Minibinder edits against 6-carboxy-5,6,7,8-tetrahydropterin synthase: a worked series

The target is 6-carboxy-5,6,7,8-tetrahydropterin synthase from Alphaproteobacteria, and the chain shown may be one domain of it. The binder is a 63-residue minibinder. Both the structures and the binding changes described here come from a computational model; none was measured in an experiment.

Target sequence: MLETFVEFTFEAAHKIPPFSGIHGHTFRAVVHLTGERDPVFGWTHNLYEVEEVIASTKKLLDNRYLNEIEGLEVPSLENVAEWLWNRLEPQISGLDRISLSRGFDGAQEGCVYSGHRVRNAA
Starting binder sequence: SKELEKLVEEIERLAEEVAELDPEQAKGAKILVRVAKRPDVKRGRLEKLVEILKDSKEEAEER

Predicted complex (target, then binder):
Amino acid sequence: MLETFVEFTFEAAHKIPPFSGIHGHTFRAVVHLTGERDPVFGWTHNLYEVEEVIASTKKLLDNRYLNEIEGLEVPSLENVAEWLWNRLEPQISGLDRISLSRGFDGAQEGCVYSGHRVRNAA
Amino acid sequence: SKELEKLVEEIERLAEEVAELDPEQAKGAKILVRVAKRPDVKRGRLEKLVEILKDSKEEAEER
Repeated sequence: MLETFVEFTFEAAHKIPPFSGIHGHTFRAVVHLTGERDPVFGWTHNLYEVEEVIASTKKLLDNRYLNEIEGLEVPSLENVAEWLWNRLEPQISGLDRISLSRGFDGAQEGCVYSGHRVRNAA
Repeated sequence: SKELEKLVEEIERLAEEVAELDPEQAKGAKILVRVAKRPDVKRGRLEKLVEILKDSKEEAEER
């Protein structure tokens, strides 16, 4: 079992009560995948296909006001990470977790969302 | 189209005012200008962005 990843960035504005004001960030999202090597091609995923799904998802977030997006009315790091999981999981096999962060030139803040493990925690 | 251009200009002006009043909102306000300039933007969204920026300006003035 191998882990692979694809990273993308987006810039977005949001407002989260009780904090006042419109805030903007550059977010870094890392899409973590698990899988086994294909015996013919030697890869776990066709990363071109994964990157196409990610590019279409990025278009929904980049240069947007997150609060207007269905499901992101309260766009905390946690909720955006979960939104990304819900968007990507049906389209990408072997999705393991989403890492979402901001604040690259100082105190970085991030969330890791592992959706499937939450559902199976018994 | 000239009506939409006037709304975008108002959004730009409001964004500058918000950024001057509260530098911590400058990046967010700038991103909202980019939202306003997207090629598929419609009047209703522009009007909402004006409202959002006016609210932000009012909040910043209360500080």

The site on the target has three parts. A strand region supplies E11, A12 and A13, and another supplies H23, G24, H25 and T26. Loops add K15, F19, S20, G21 and I22 on one side and D62, N63, R64 and Y65 on the other, with E68 on a nearby helix. The surface therefore mixes small or greasy patches with charges of both signs.

In the starting model, binder helix 2 lay across the strands. Its I31 and L32 covered A13 and neighbouring residues, while K27 and R34 both formed salt bridges with target E11. Binder helix 3 faced the loops and E68: I52 sat against I22 and Y65, E59 paired with K15, and R45 paired with E68 while also lying near the like-charged R64. In each trial below, one edit was made to the running best, meaning the best design so far.

1. The first variant carried K48->D, on binder helix 3, and was predicted to be harmless, with binding about level with the start. Neither the original lysine nor the new aspartate held a steady contact with the target. Reversing a charge probably mattered little here because nothing on the target was engaged with it. The start remained the running best.

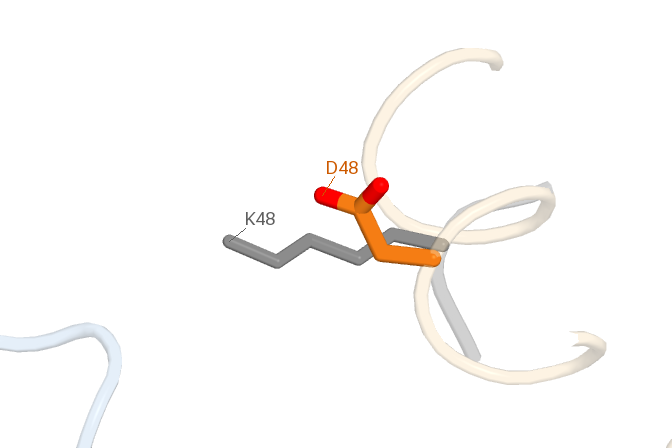
Close-up of K48->D, with the old side chain in gray and the new one in orange; no target residue (these are blue in the close-ups) is near enough to be drawn. These views use one predicted model apiece and draw its polar contacts as dashes; the text goes by what most predictions agree on, which may be fewer bonds.

2. The next variant carried G28->H, on binder helix 2, and predicted affinity fell by a large margin. G28 had only light contact with target A13, I22, H23 and G24. With histidine there, the model no longer settled on a reliable placement of the binder, so no new contacts can be read. A likely reason is size: glycine has no side chain, and histidine brings a bulky ring to a close approach. The start was kept.

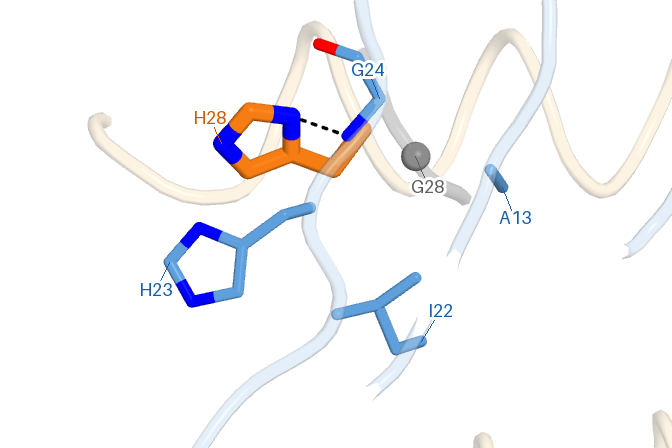
Close-up of G28->H, with target residues A13, I22, H23 and G24.

3. This variant carried R34->Y, on binder helix 2, and was predicted to diminish binding. R34 had formed a salt bridge with target E11 and a hydrogen bond to N63; Y34 kept only a slight touch on N63. Nearby, I31 lost its contact with G24 and L32 its contact with A13. Tyrosine is polar but carries no positive charge, which probably left E11 less well answered. The start was still the running best.

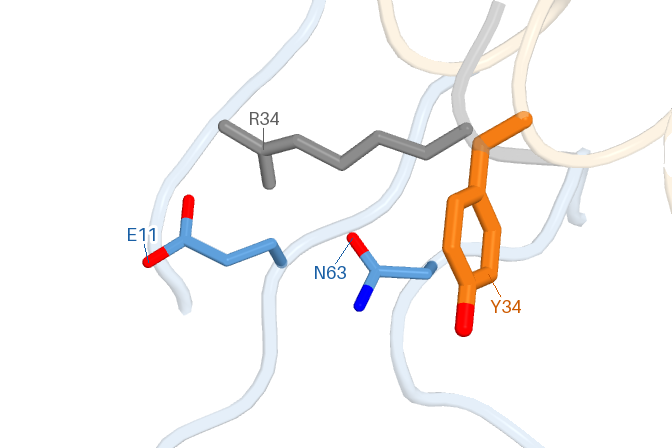
Close-up of R34->Y, with target residues E11 and N63.

4. Here the edit was K27->I, on binder helix 2, and predicted affinity fell. K27 had paired with target E11, hydrogen-bonded to T26 and lain against G24 and H25. I27 kept only the contact with G24. Isoleucine can fill space but cannot form a salt bridge or a side-chain hydrogen bond, so the loss of polar partners is the likely reason. The start was retained.

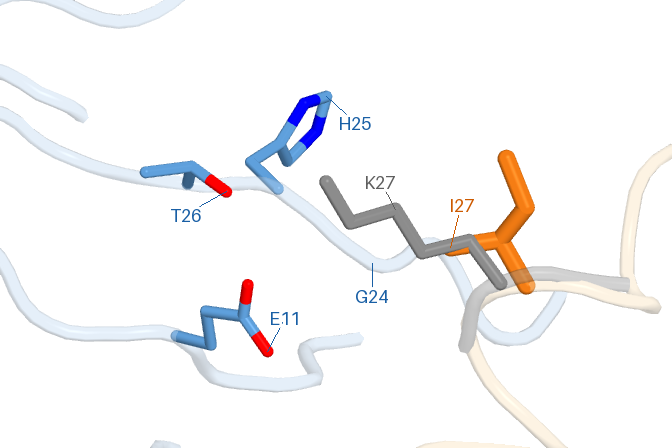
Close-up of K27->I, with target residues E11, G24, H25 and T26.

5. Position 34 was edited again, this time R34->F, and the change was predicted to be harmful. The contacts changed just as they had with tyrosine: the E11 salt bridge and N63 hydrogen bond vanished, F34 merely grazed N63, and I31 and L32 lost the same neighbours. Since two aromatic residues, one with a hydroxyl and one without, both fell short, the missing positive charge seems the simplest shared explanation. The start carried on unchanged.

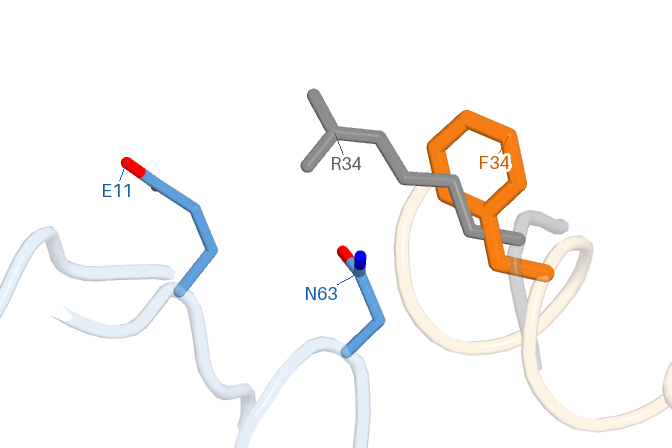
Close-up of R34->F, with target residues E11 and N63.

6. The edit in this variant was R45->E, on binder helix 3, and it was predicted to boost binding. R45 had been in a mixed position, paired with target E68 but close to the like charge of R64. E45 made no steady contact of its own. Instead, two other binder residues picked up partners: D40 formed a salt bridge with R64, and K48 took over the pairing with E68. Relief of the crowding between positive charges is a plausible reason. R45->E was carried forward in the new running best.

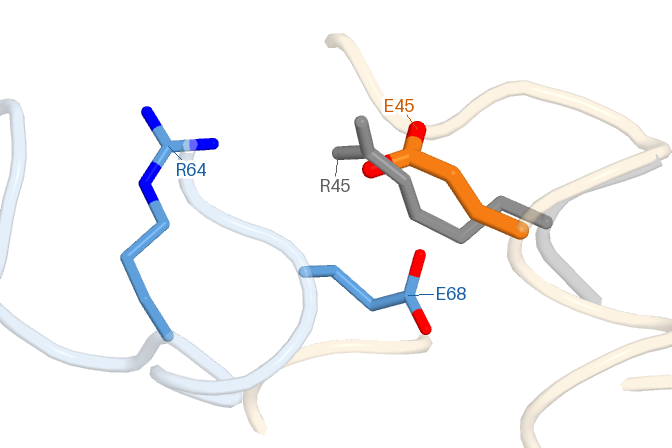
Close-up of R45->E, with target residues R64 and E68.

7. On that new background came E24->K, on binder helix 2, which was predicted to be harmless, leaving binding about where it was. Both the glutamate and the lysine only brushed target I22 and H23. With so little contact on either side of the edit, the charge reversal probably had little to act on. The running best, with E45, did not change.

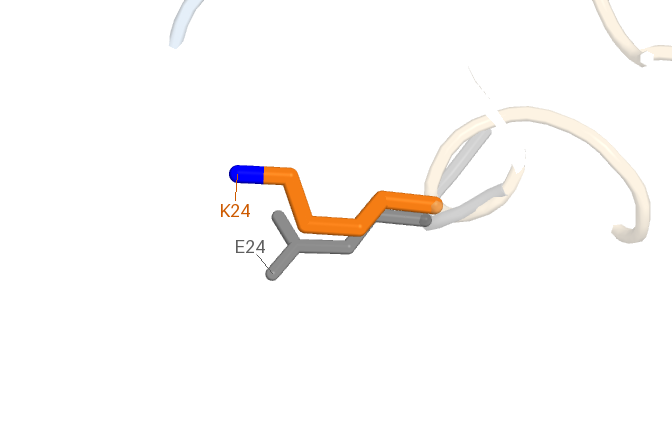
Close-up of E24->K, with no target residue near enough to be drawn.

8. The same position then received E24->L, and predicted affinity again hardly moved. L24 had the same faint contact with target I22 and H23 as E24. A greasy side chain appears to gain little where it has almost no surface to cover. The running best stayed as it was.

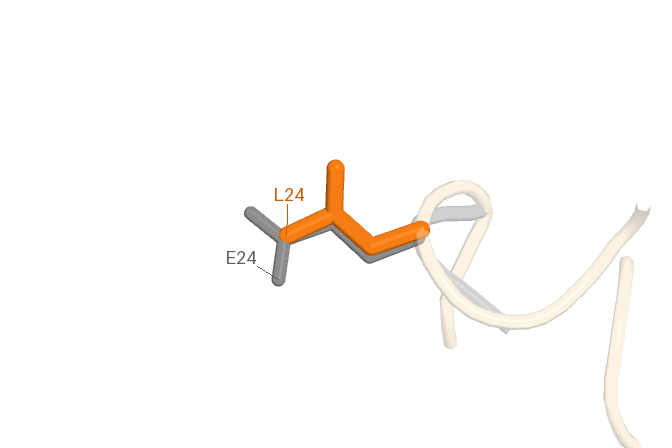
Close-up of E24->L, with no target residue near enough to be drawn.

9. Next came K48->F, on binder helix 3, predicted to diminish binding. In the running best K48 held the salt bridge with target E68. F48 gave that up and lay against Y65 instead, while E45 now sat near E68 with the same negative charge. An aromatic contact with Y65 evidently did not make up for the difference in the model, probably because E68 had lost its positive partner. The running best was kept.

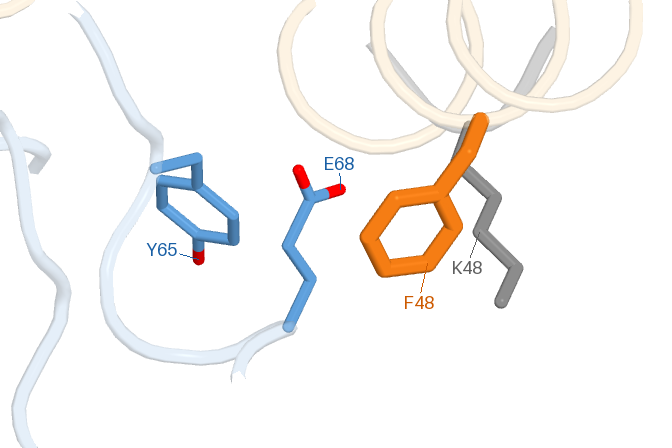
Close-up of K48->F, with target residues Y65 and E68.

10. This variant carried I31->S, on binder helix 2, and predicted affinity fell. I31 had covered target E11, A12, A13 and G24, whereas S31 reached only A13. K27 also lost its contacts with H25 and T26. There were gains elsewhere, including a salt bridge between E45 and R64, but they did not offset the change. Serine is smaller and more polar than isoleucine, so it likely covers this largely small and greasy patch less well. The edit was not carried forward.

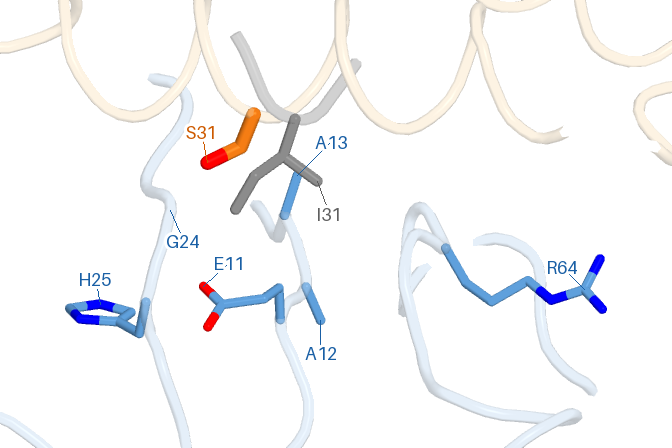
Close-up of I31->S, with target residues E11, A12, A13, G24, H25 and R64.

11. I52->S, on binder helix 3, was the next edit, and it was predicted to be helpful. I52 had sat against target I22 and Y65. S52 gave up I22 but stayed against Y65 and added a hydrogen bond to it. Q25 now met I22, K27 gained contact with E11, and L49 reached Y65, though the D40 to R64 and E59 to K15 salt bridges were lost. A small polar side chain may suit the polar group of Y65, but the wider shifts make the cause uncertain. The running best now held both E45 and S52.

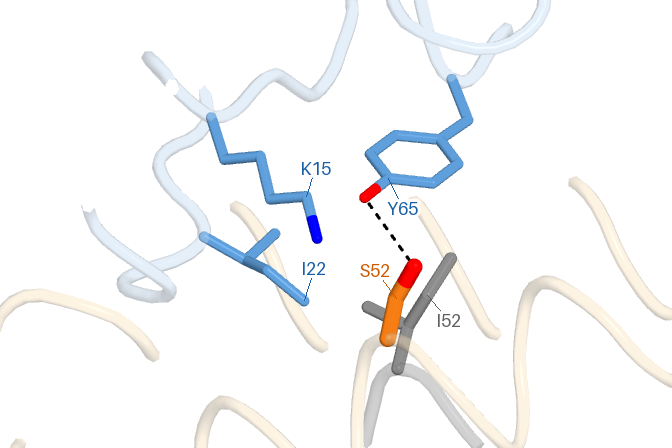
Close-up of I52->S, with target residues K15, I22 and Y65.

12. K48->D was then made again, now on the updated running best, and predicted affinity fell by a large margin. K48 had been resting against target E68; D48 stayed there but set two negative charges close together. E59 also traded its contacts with S20 and G21 for a salt bridge with K15. Repulsion at E68 is the likely reason. In the first trial, R45 was still present to pair with E68, which may be why the same edit then cost so little. The running best was unchanged.

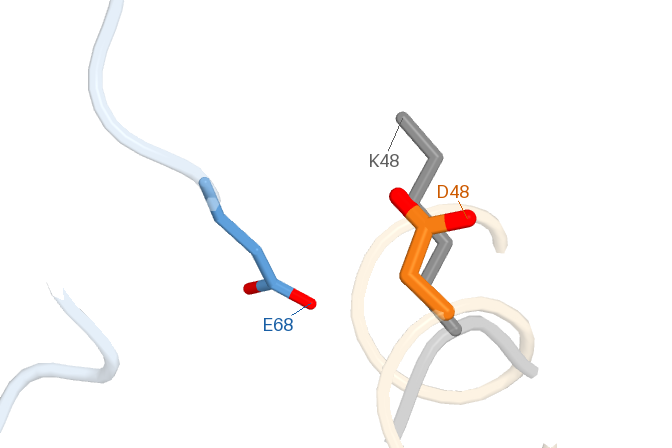
Close-up of K48->D on the later background, with target residue E68.

13. In this variant the edit was K27->R, on binder helix 2, and it was predicted to be harmless. R27 kept the salt bridge with target E11, the hydrogen bond to T26 and the contacts with G24 and H25. E59 again swapped S20 and G21 for K15, so that swap need not be costly by itself. Arginine and lysine are both long and positively charged, which probably explains the near tie. Lysine stayed in the running best.

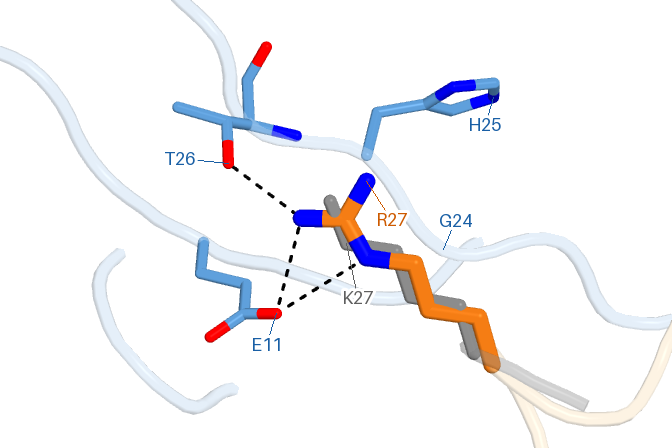
Close-up of K27->R, with target residues E11, G24, H25 and T26.

14. The edit L49->I, on binder helix 3, followed, and predicted binding stayed about level. Both side chains lay against target Y65. K27 lost several contacts with E11, H25 and T26, while K48 gained one with Y65 and E59 a salt bridge with K15. Leucine and isoleucine are alike in size and greasiness, so a small effect is reasonable. The running best kept L49.

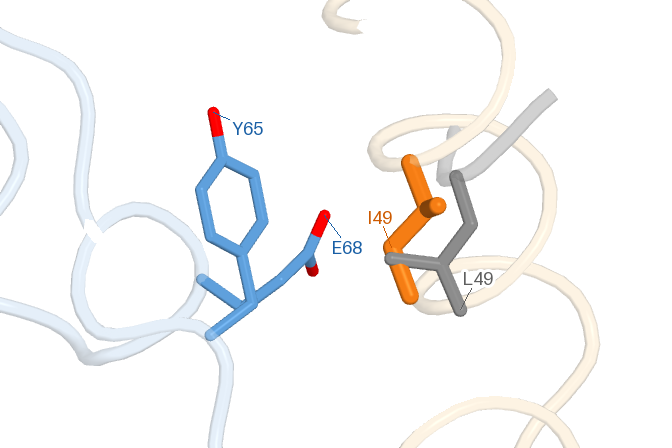
Close-up of L49->I, with target residues Y65 and E68.

15. R38->V, in a binder loop, came next and was predicted to be harmful. R38 had rested against target R64 despite the like charge, and V38 held no steady contact. K27 also lost its hydrogen bond to T26, and L32 its contact with A13. The shorter valine probably cannot reach R64, so removing an apparent charge clash also removed a contact. The running best kept R38.

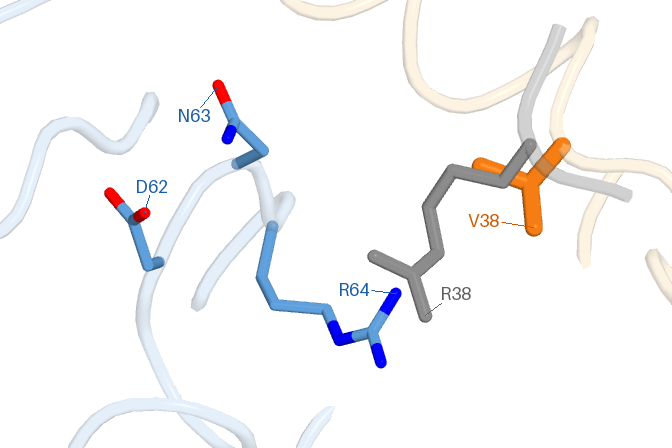
Close-up of R38->V, with target residues D62, N63 and R64.

16. K6->R, on binder helix 1, was predicted to be harmless, with no real change in binding. Neither side chain had a steady contact with the target, and both are positively charged. A conservative swap away from the interface would be expected to do little. The running best was not altered.

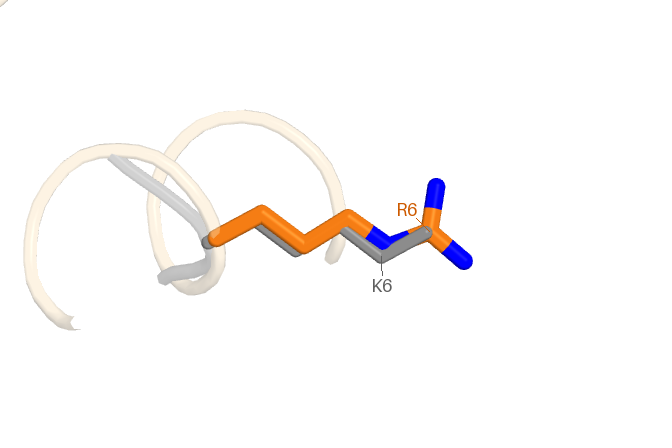
Close-up of K6->R, with no target residue near enough to be drawn.

17. Position 24 returned with E24->R, on binder helix 2, and this time predicted affinity fell. Both the old and the new side chain only skimmed target H23, so the contacts do not explain the loss. Positive charge alone is not a safe explanation either, because lysine had been harmless here, though on the earlier background. The running best kept E24.

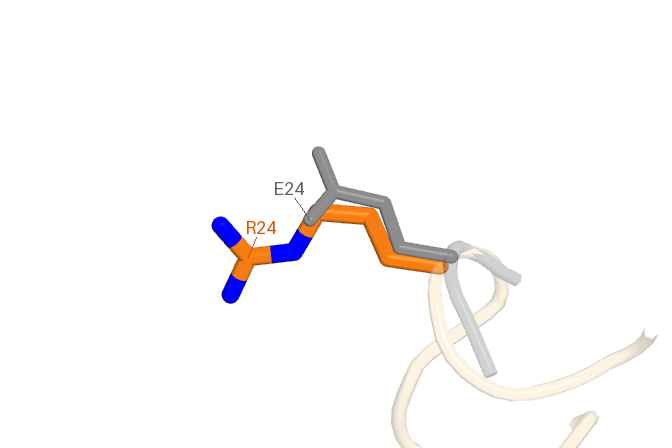
Close-up of E24->R, with no target residue near enough to be drawn.

18. This variant carried L32->A, on binder helix 2, and was predicted to diminish binding severely. L32 had been in contact with target A13, I22 and Y65; A32 had only weak contact with A13 and I22 and none with Y65. Q25 and S56 also lost I22. New salt bridges from D40 to R64 and from D55 to K15 did not rescue the variant. The likely cause is lost greasy bulk. The edit was dropped.

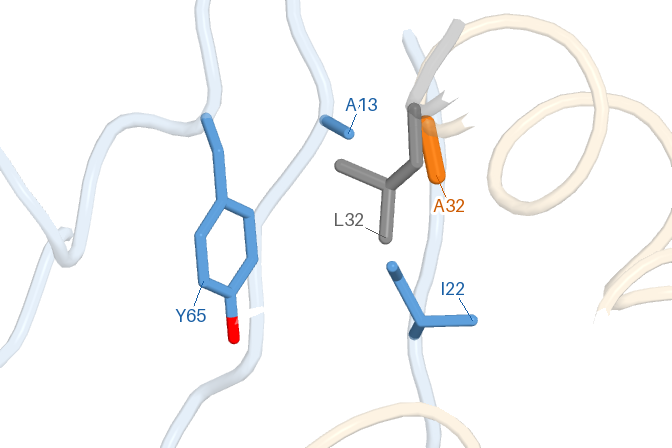
Close-up of L32->A, with target residues A13, I22 and Y65.

19. The edit D40->E, in a binder loop, was predicted to be harmless, leaving binding about the same. Both residues had slight contact with target R64. They share a negative charge and differ only a little in length, which fits the small effect. The running best kept D40.

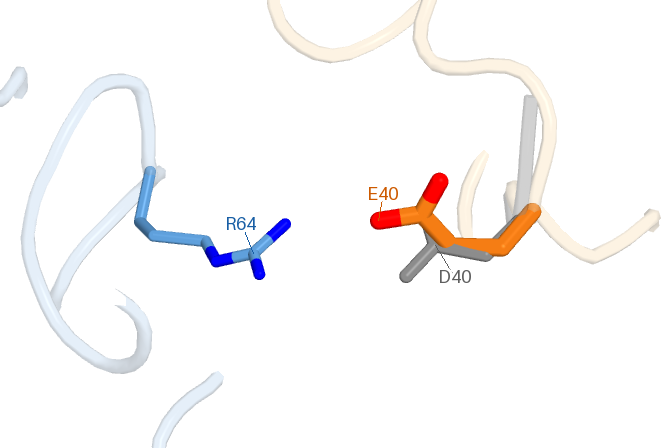
Close-up of D40->E, with target residue R64.

The best design overall is therefore the start with two edits, R45->E and I52->S. Its predicted affinity is far better than that of the start, and the model is confident of the interface.

Final binder sequence: SKELEKLVEEIERLAEEVAELDPEQAKGAKILVRVAKRPDVKRGELEKLVESLKDSKEEAEER

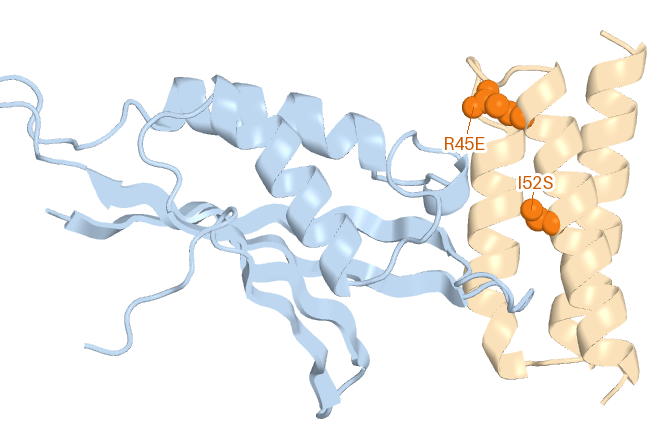
The whole final complex, with the target in pale blue, the binder in pale orange and the side chains that differ from the start as orange spheres.

What does this target want from a binder? The predictions favor a helix laid across the strands with greasy residues at its centre. Position 32 needs bulk such as leucine to cover A13, I22 and Y65, and position 31 does better with isoleucine than with serine.

Around that core, E11 calls for positive charge. At position 27 lysine and arginine served about equally, while isoleucine did not. At position 34 arginine was favored over both tyrosine and phenylalanine. Position 28 is best left as glycine, since histidine there was badly tolerated.

On the third helix, charge depends on context. With glutamate at 45, lysine at 48 is favored beside E68, and aspartate or phenylalanine there should be avoided. Serine at 52 is favored over isoleucine, perhaps through its hydrogen bond to Y65, and position 49 accepts leucine or isoleucine. Near R64, arginine at 38 outdid valine despite its like charge, and position 40 takes either acid.

Positions with little contact, such as 6 and 24, offer little to gain, although arginine at 24 shows that they are not always free to change. The broader lesson is to judge a charge by all its neighbours, and to test it again when those neighbours change.